Mutating a nanobody against a bacterial stress protein

The target was a stress protein from a Gammaproteobacteria bacterium: MLKHVVMIKYKPDTSEAHIQRFVQQARDMFGQIPELLEIEVGRDVVEESRSWHVVLLTRFDDAPALRRYQGHPVHEALMVFNGPFVESVAVVDYPLPDYGRAD

The starting nanobody, numbered sequentially along its chain, was: QVQLVESGGGLVQPGGSLRLSCAASGFSIFEYLVGWYRQAPGKQRELVARFLNEFFTTYADSVKGRFTISGDNAKNTVYLQMNSLKPEDTAVYYCNAKDLGISRDGGDENYWGQGTQVTVSS

Structure prediction before any mutation:
Amino acid sequence: MLKHVVMIKYKPDTSEAHIQRFVQQARDMFGQIPELLEIEVGRDVVEESRSWHVVLLTRFDDAPALRRYQGHPVHEALMVFNGPFVESVAVVDYPLPDYGRAD
Amino acid sequence: QVQLVESGGGLVQPGGSLRLSCAASGFSIFEYLVGWYRQAPGKQRELVARFLNEFFTTYADSVKGRFTISGDNAKNTVYLQMNSLKPEDTAVYYCNAKDLGISRDGGDENYWGQGTQVTVSS
């Protein structure tokens, strides 16, 4: 299984309303994109000088499934909606342990 | 008046490079899903690359590592840098801008350019 983690730093003038709309639309991808097995979307609340603003934690069967998710129209619309407001994006993709016959 | 104009095509030897431009007028191209497509004689039009934003771009498997899509917001233009060109890349290349549409049923609000010819021949 593959874990796909995305962190987003927004431009300084990005409205609270935009960020909340992105968070809600990101959560709403669940159930619309079959490859998306889990999603958690979090907002930073500690607000240190090194803090970014939003994190997405997603899970897929494998890298091909991640690529199909990334090409899904719902995901693409969200990326175009969010892009103008983003200052930086960081991504980490890593394999999850095989728990054998996990139910 | 919405317009997309492709440029930068031409004749090039195998292994050569070309940069295609897709310039938009009448709208901001970066509010749209921008794609480069190509159509060789007798074949169906196929996706080459998509520009969603500066942090996320996608490519057809046949061009990964050779082609790079990018944008220049100041010029309202999206580019396709094509390196290590092969005869199989010979086609008319089309720029497409698709409505962002919260509506995924999309009324087929697609804008297409007229195309630019790329010919890779020794």

Every structure described here, and every rise, fall or lack of change in affinity, was computed rather than measured.

The first mutant combined Y32M in the binder's CDR1 with R50K in CDR2. The starting nanobody could not be placed reliably on the target, so neither old residue had known contacts. Predicted affinity rose, and this mutant became the reference, the design on which further mutations were built and judged. K50 formed a salt bridge with target E76, while M32 only grazed target V80. The charge pair may have helped settle the pose, but the two mutations shared the result.

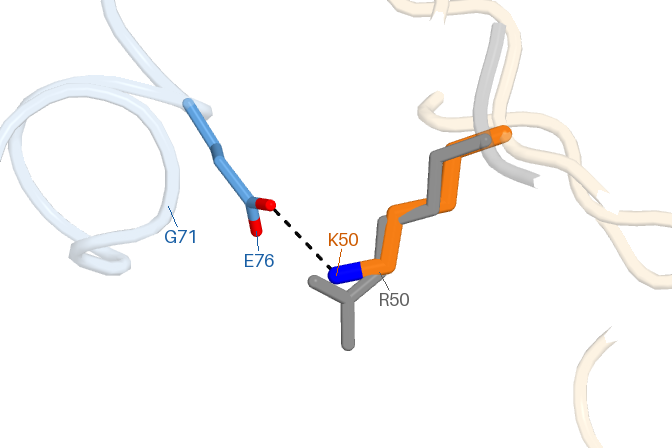
R50K near target G71 and E76, with the old side chain in gray, the new one in orange and target residues in blue. Here and below, any dashes link polar atoms that lie close in one sampled model; only those that persist from model to model count as bonds in the text.

In CDR3, I102L was paired with S103G. I102 lay against target Q25, A77 and F81, and S103 had no lasting contact. Predicted affinity was about the same, so the reference stayed. L102 met the same three residues, and G103 brushed target R21. Leucine and isoleucine are equally large and hydrophobic, which probably let either fit this patch.

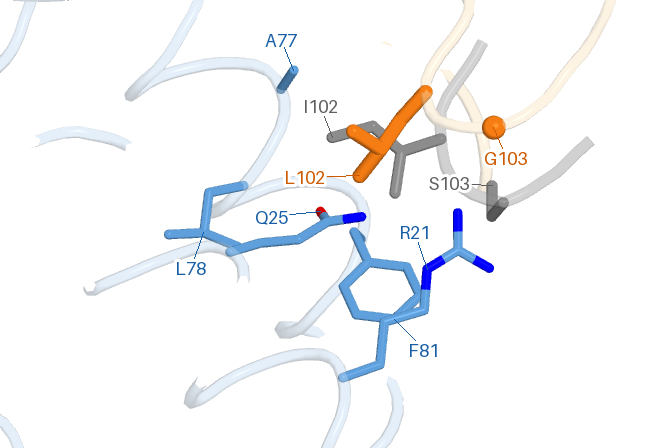
I102L and S103G with target R21, Q25, A77, L78 and F81.

L33A shortened a CDR1 side chain that made only glancing contact with target E76 and V80. The predicted effect was positive, and the mutation was carried forward. A33 kept just a faint contact with target V80. The leucine may have crowded the area around the salt bridge while offering little packing in return.

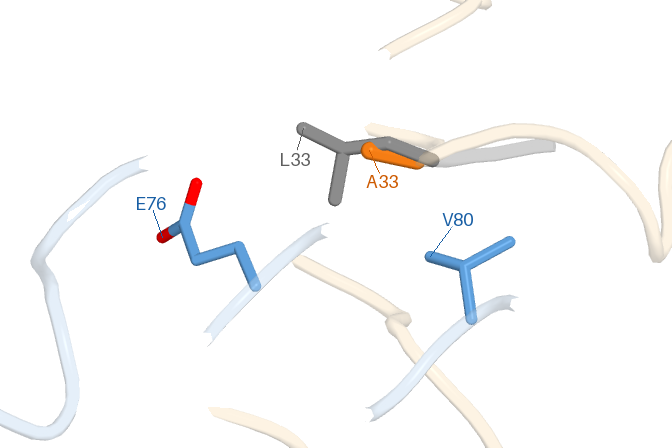
L33A beside target E76 and V80.

N53E changed a CDR2 asparagine that hydrogen-bonded to the backbone of target M79 and rested against target G83. Predicted affinity fell sharply, and N53 was retained. The mutant had no dependable pose from which to read contacts. Glutamate is longer, charged and unable to donate a hydrogen bond, so it probably could not reproduce this close approach to the target's backbone.

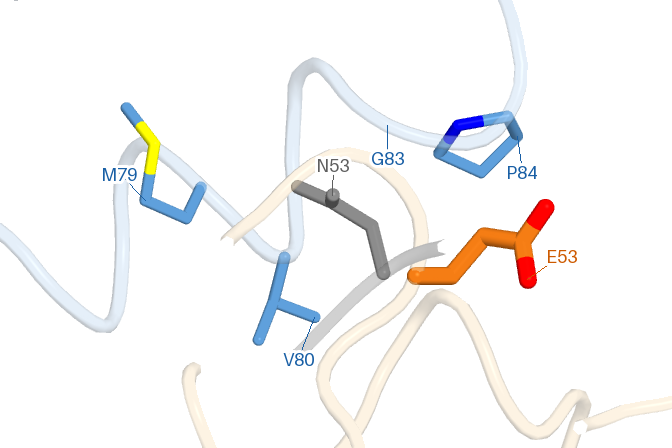
N53E laid onto the reference pose, with target M79, V80, G83 and P84.

M32Y and K50R together restored two starting residues. In the reference, M32 skimmed target V80 and K50 was paired with target E76. Predicted affinity decreased, and neither reversion was kept. Y32 still skimmed the same valine and R50 still made the salt bridge, so the contacts did not explain the loss or show which mutation caused it.

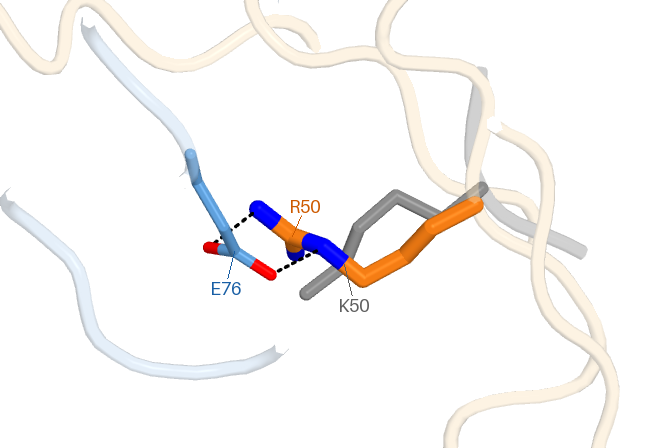
K50R with target E76.

D105G removed a negative charge from a CDR3 position with no stable target contact. The predicted effect was neutral, leaving the reference as it was. Glycine did not engage the target either, which suggested that the aspartate contributed little here.

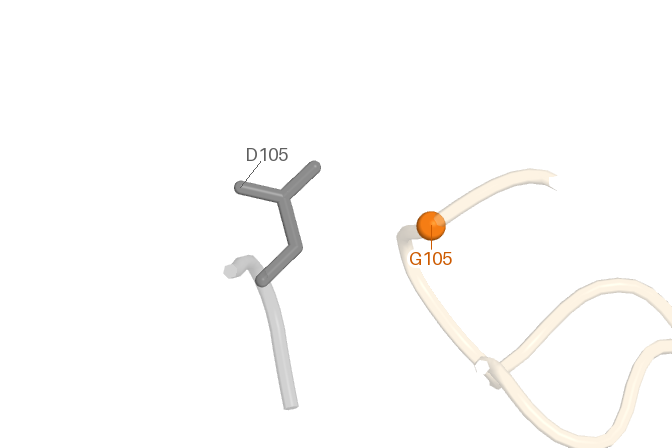
D105G, with the old binder laid onto the new pose and no target residue close enough to draw.

The next mutant carried F30N in CDR1 and L52V in CDR2. F30 lightly touched target V80 and P84, whereas L52 was packed against target E76, M79 and V80. There was a large decrease in predicted affinity, and both mutations were dropped. N30 now sat against target P84, while V52 reached target E76 and M79 but no longer V80. Valine may have been too short to cover this helical surface, although losing the aromatic ring at binder position 30 could also have mattered.

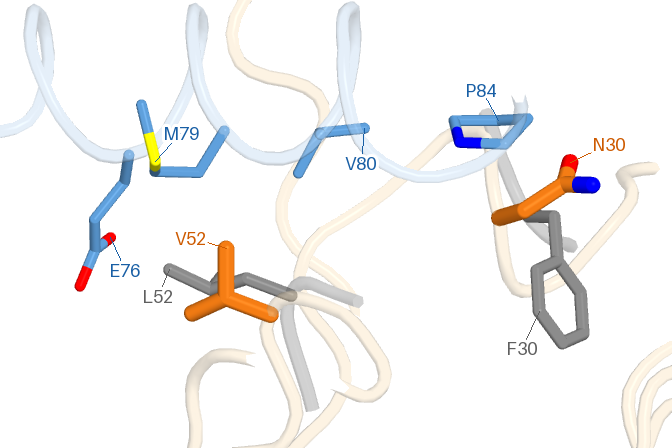
L52V and F30N with target E76, M79, V80 and P84.

K50Y put an aromatic ring in place of the binder lysine that formed the salt bridge to target E76. The predicted effect was negative, so lysine stayed. Y50 hydrogen-bonded to the same glutamate and leaned against it. A neutral hydroxyl and some added packing apparently did not make up for lysine's charged amino group.

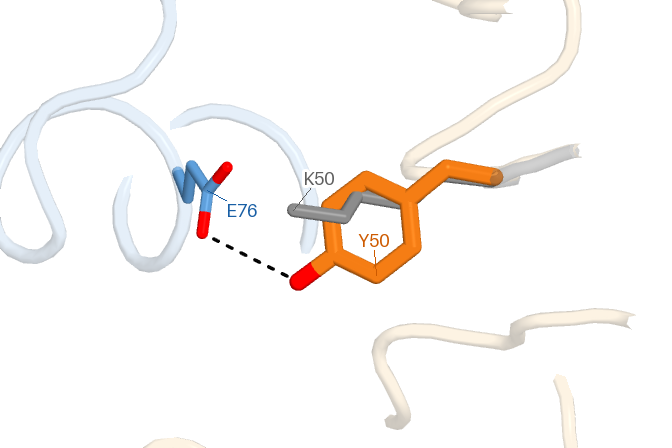
K50Y beside target E76.

F55K replaced a CDR2 phenylalanine that lay across target V86, E87, S88 and V89, where a loop runs into a strand. Predicted affinity fell steeply, and the mutant was set aside. K55 retained contact only with target V89 and formed no salt bridge to target E87. The broad, nonpolar ring probably covered this stretch in a way that a thin, charged chain could not.

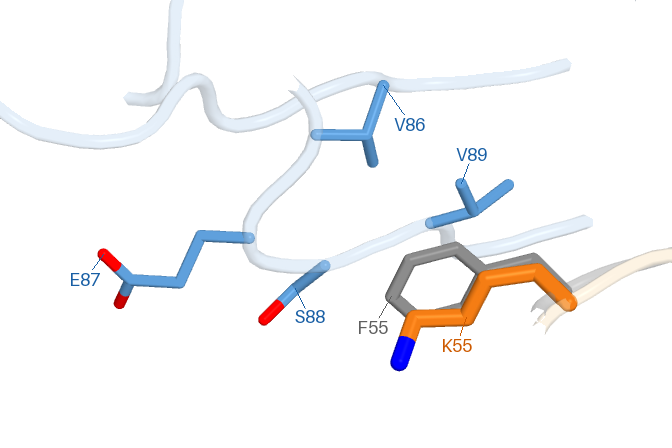
F55K with target V86, E87, S88 and V89.

One position earlier in the binder, E54V altered a residue that only just reached target V86. Predicted affinity hardly moved, and the reference was unchanged. V54 had no persistent target contact. Although it sat between two sensitive positions, this side chain seemed to take little part in the interface.

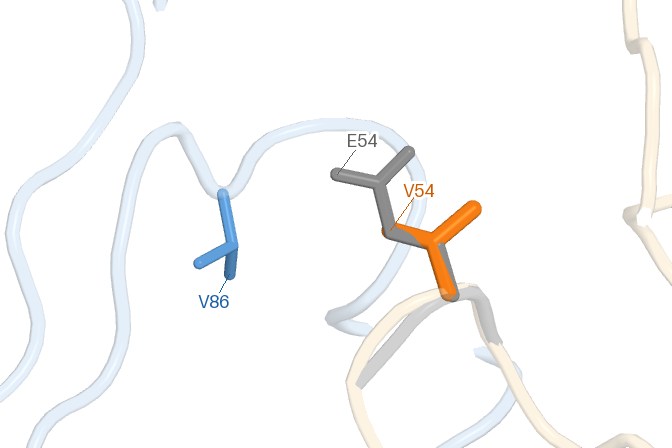
E54V near target V86.

K50R was then tried alone, again replacing the binder's salt-bridge partner for target E76. Predicted affinity fell, and K50 remained. Arginine preserved the bridge and even added packing against the glutamate, so lost contacts were not the explanation. Taken with the tyrosine result, this suggested that the site preferred lysine's particular combination of positive charge and a compact tip.

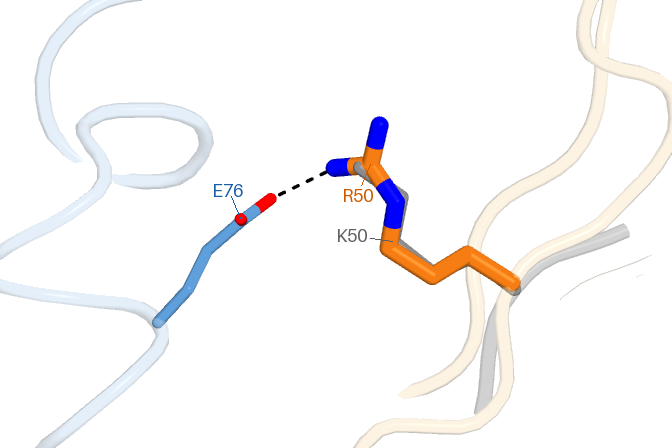
K50R next to target E76.

S103G, earlier paired with I102L, was made by itself on a reference that now included A33. The binder's serine had no regular contact with the target. Predicted affinity increased, and the mutant became the new reference. G103 had no regular contact either, so no direct interaction accounted for the gain. Glycine permits backbone angles that other residues disfavor, and it may have eased the shape of CDR3 beside I102.

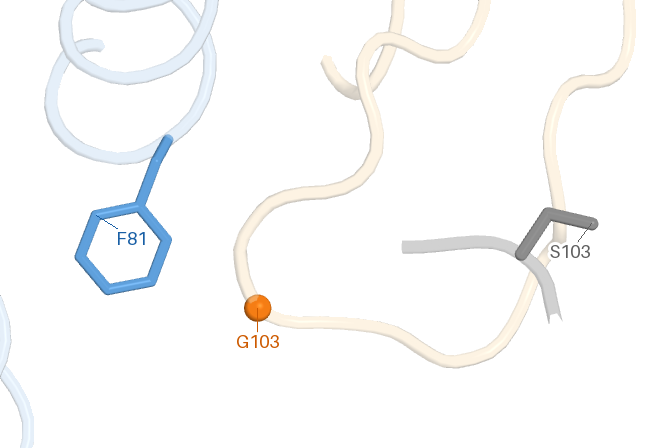
S103G near target F81, with the old binder laid onto the new pose.

V34I in CDR1 was combined with D105G in CDR3, at two positions that did not consistently touch the target. The predicted effect was negative, and the pair was discarded. Neither new residue engaged the target, but contacts shifted elsewhere. Binder F30 gained packing with target P84 and binder K50 with target E76, while binder I102 lost its contact with target L78. Since D105G had been neutral on an earlier reference, the bulkier I34 may have displaced the loops, though it was never tested alone.

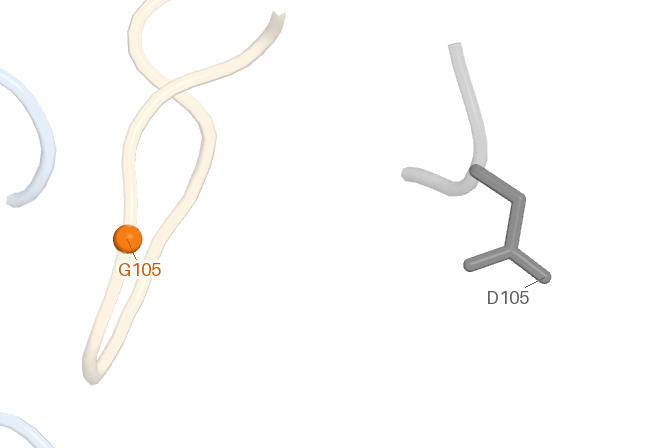
D105G, shown with the old binder laid onto the new pose and no target residue within drawing range.

N53V and F55Y were made together in CDR2. N53 supplied the hydrogen bond to the backbone of target M79 and lay against target G83, while F55 covered target V86, S88 and V89. Predicted affinity decreased greatly, and the reference stood. No reliable pose emerged for the mutant. Valine's side chain cannot hydrogen-bond, which would fit the earlier loss with N53E, but the added hydroxyl on Y55 could not be ruled out as a cause.

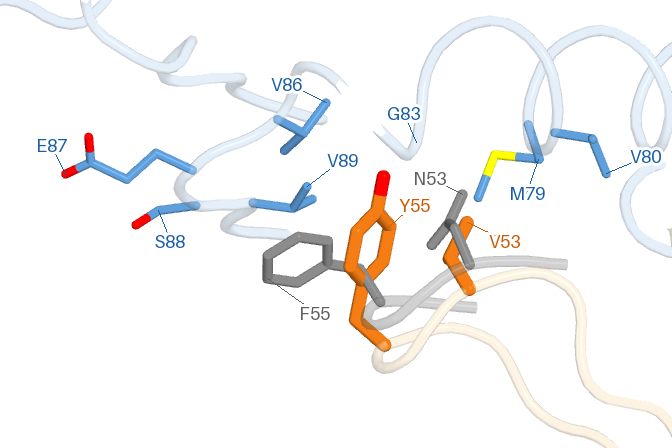
F55Y and N53V with target M79, V80, G83 and V86 through V89.

I102L was tested singly, with the binder's isoleucine now nestled against target Q25, L78 and F81. Predicted affinity stayed level, so isoleucine was kept. Leucine contacted the same residues, again suggesting that hydrophobic bulk mattered more here than where the side chain branched.

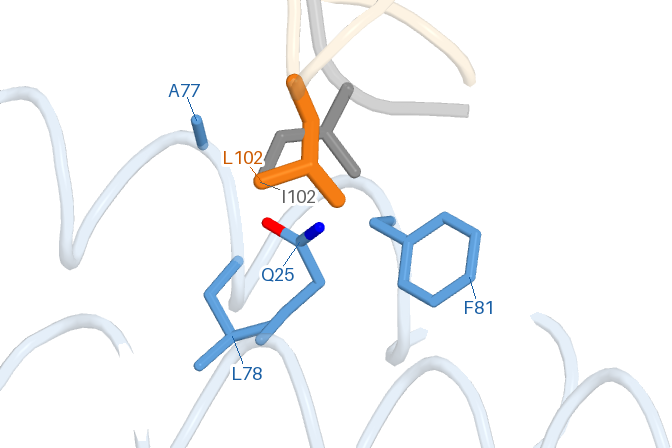
I102L with target Q25, A77, L78 and F81.

E31R reversed the charge of a CDR1 residue in marginal contact with target V80. The predicted effect was neutral, and the mutation was not adopted. R31 made the same slight contact. Neither residue had a charged partner on the target, which probably explained why the sign of the charge made little difference.

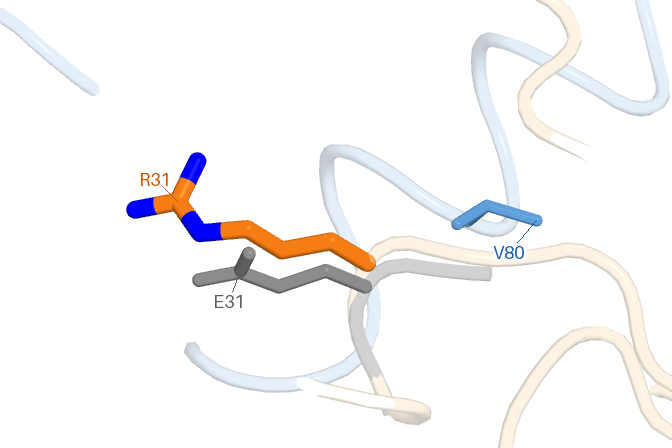
E31R near target V80.

D99R was combined with I102L in CDR3. D99 had no sustained target contact, and I102 sat against target Q25, L78 and F81. Predicted affinity was essentially unchanged, and the reference was retained. R99 found no partner on the target, while L102 kept the isoleucine's contacts and added target A77. That extra contact apparently counted for little in this pair.

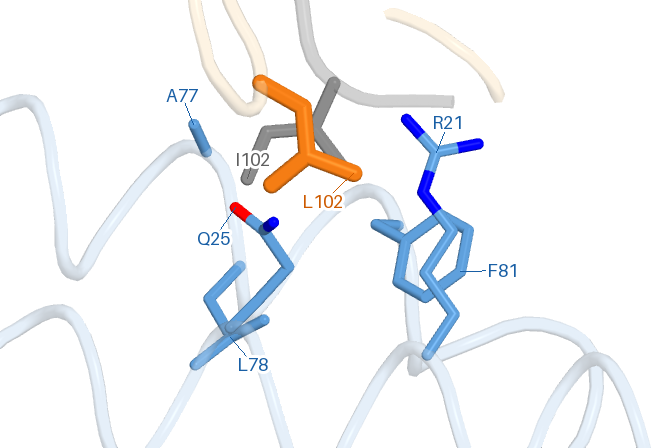
I102L with target R21, Q25, A77, L78 and F81.

The best design overall carried Y32M, L33A, R50K and S103G. Its predicted affinity was far higher than that of the start, and its interface was modelled with moderate confidence. Its sequence was: QVQLVESGGGLVQPGGSLRLSCAASGFSIFEMAVGWYRQAPGKQRELVAKFLNEFFTTYADSVKGRFTISGDNAKNTVYLQMNSLKPEDTAVYYCNAKDLGIGRDGGDENYWGQGTQVTVSS

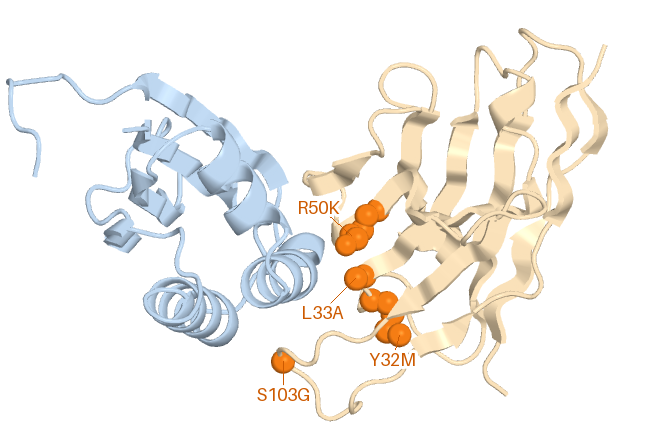
The final complex, with the target in pale blue, the binder in pale orange and the side chains that differ from the start as orange spheres.

The predictions favored a binder that held the target's helical surface and the neighboring strand mainly through CDR2. They preferred lysine at binder position 50 for the salt bridge to target E76, asparagine at 53 for the hydrogen bond to the backbone of target M79, and phenylalanine at 55 over target V86, S88 and V89. Hydrophobic side chains completed the interface. Binder L52 lay on target E76, M79 and V80, and either isoleucine or leucine at binder position 102 suited target Q25, L78 and F81. Binder F56 met target Q70, H75 and M79, and binder L100 met target E76 and A77, though neither was varied.

Around these contacts, the predictions favored small residues, alanine at binder position 33 and glycine at 103, and were largely indifferent to the charge changes tried at 31, 54, 99 and, on its own, 105. They argued against arginine or tyrosine at 50, glutamate at 53 and lysine at 55, and against the pairs F30N with L52V, N53V with F55Y, and V34I with D105G.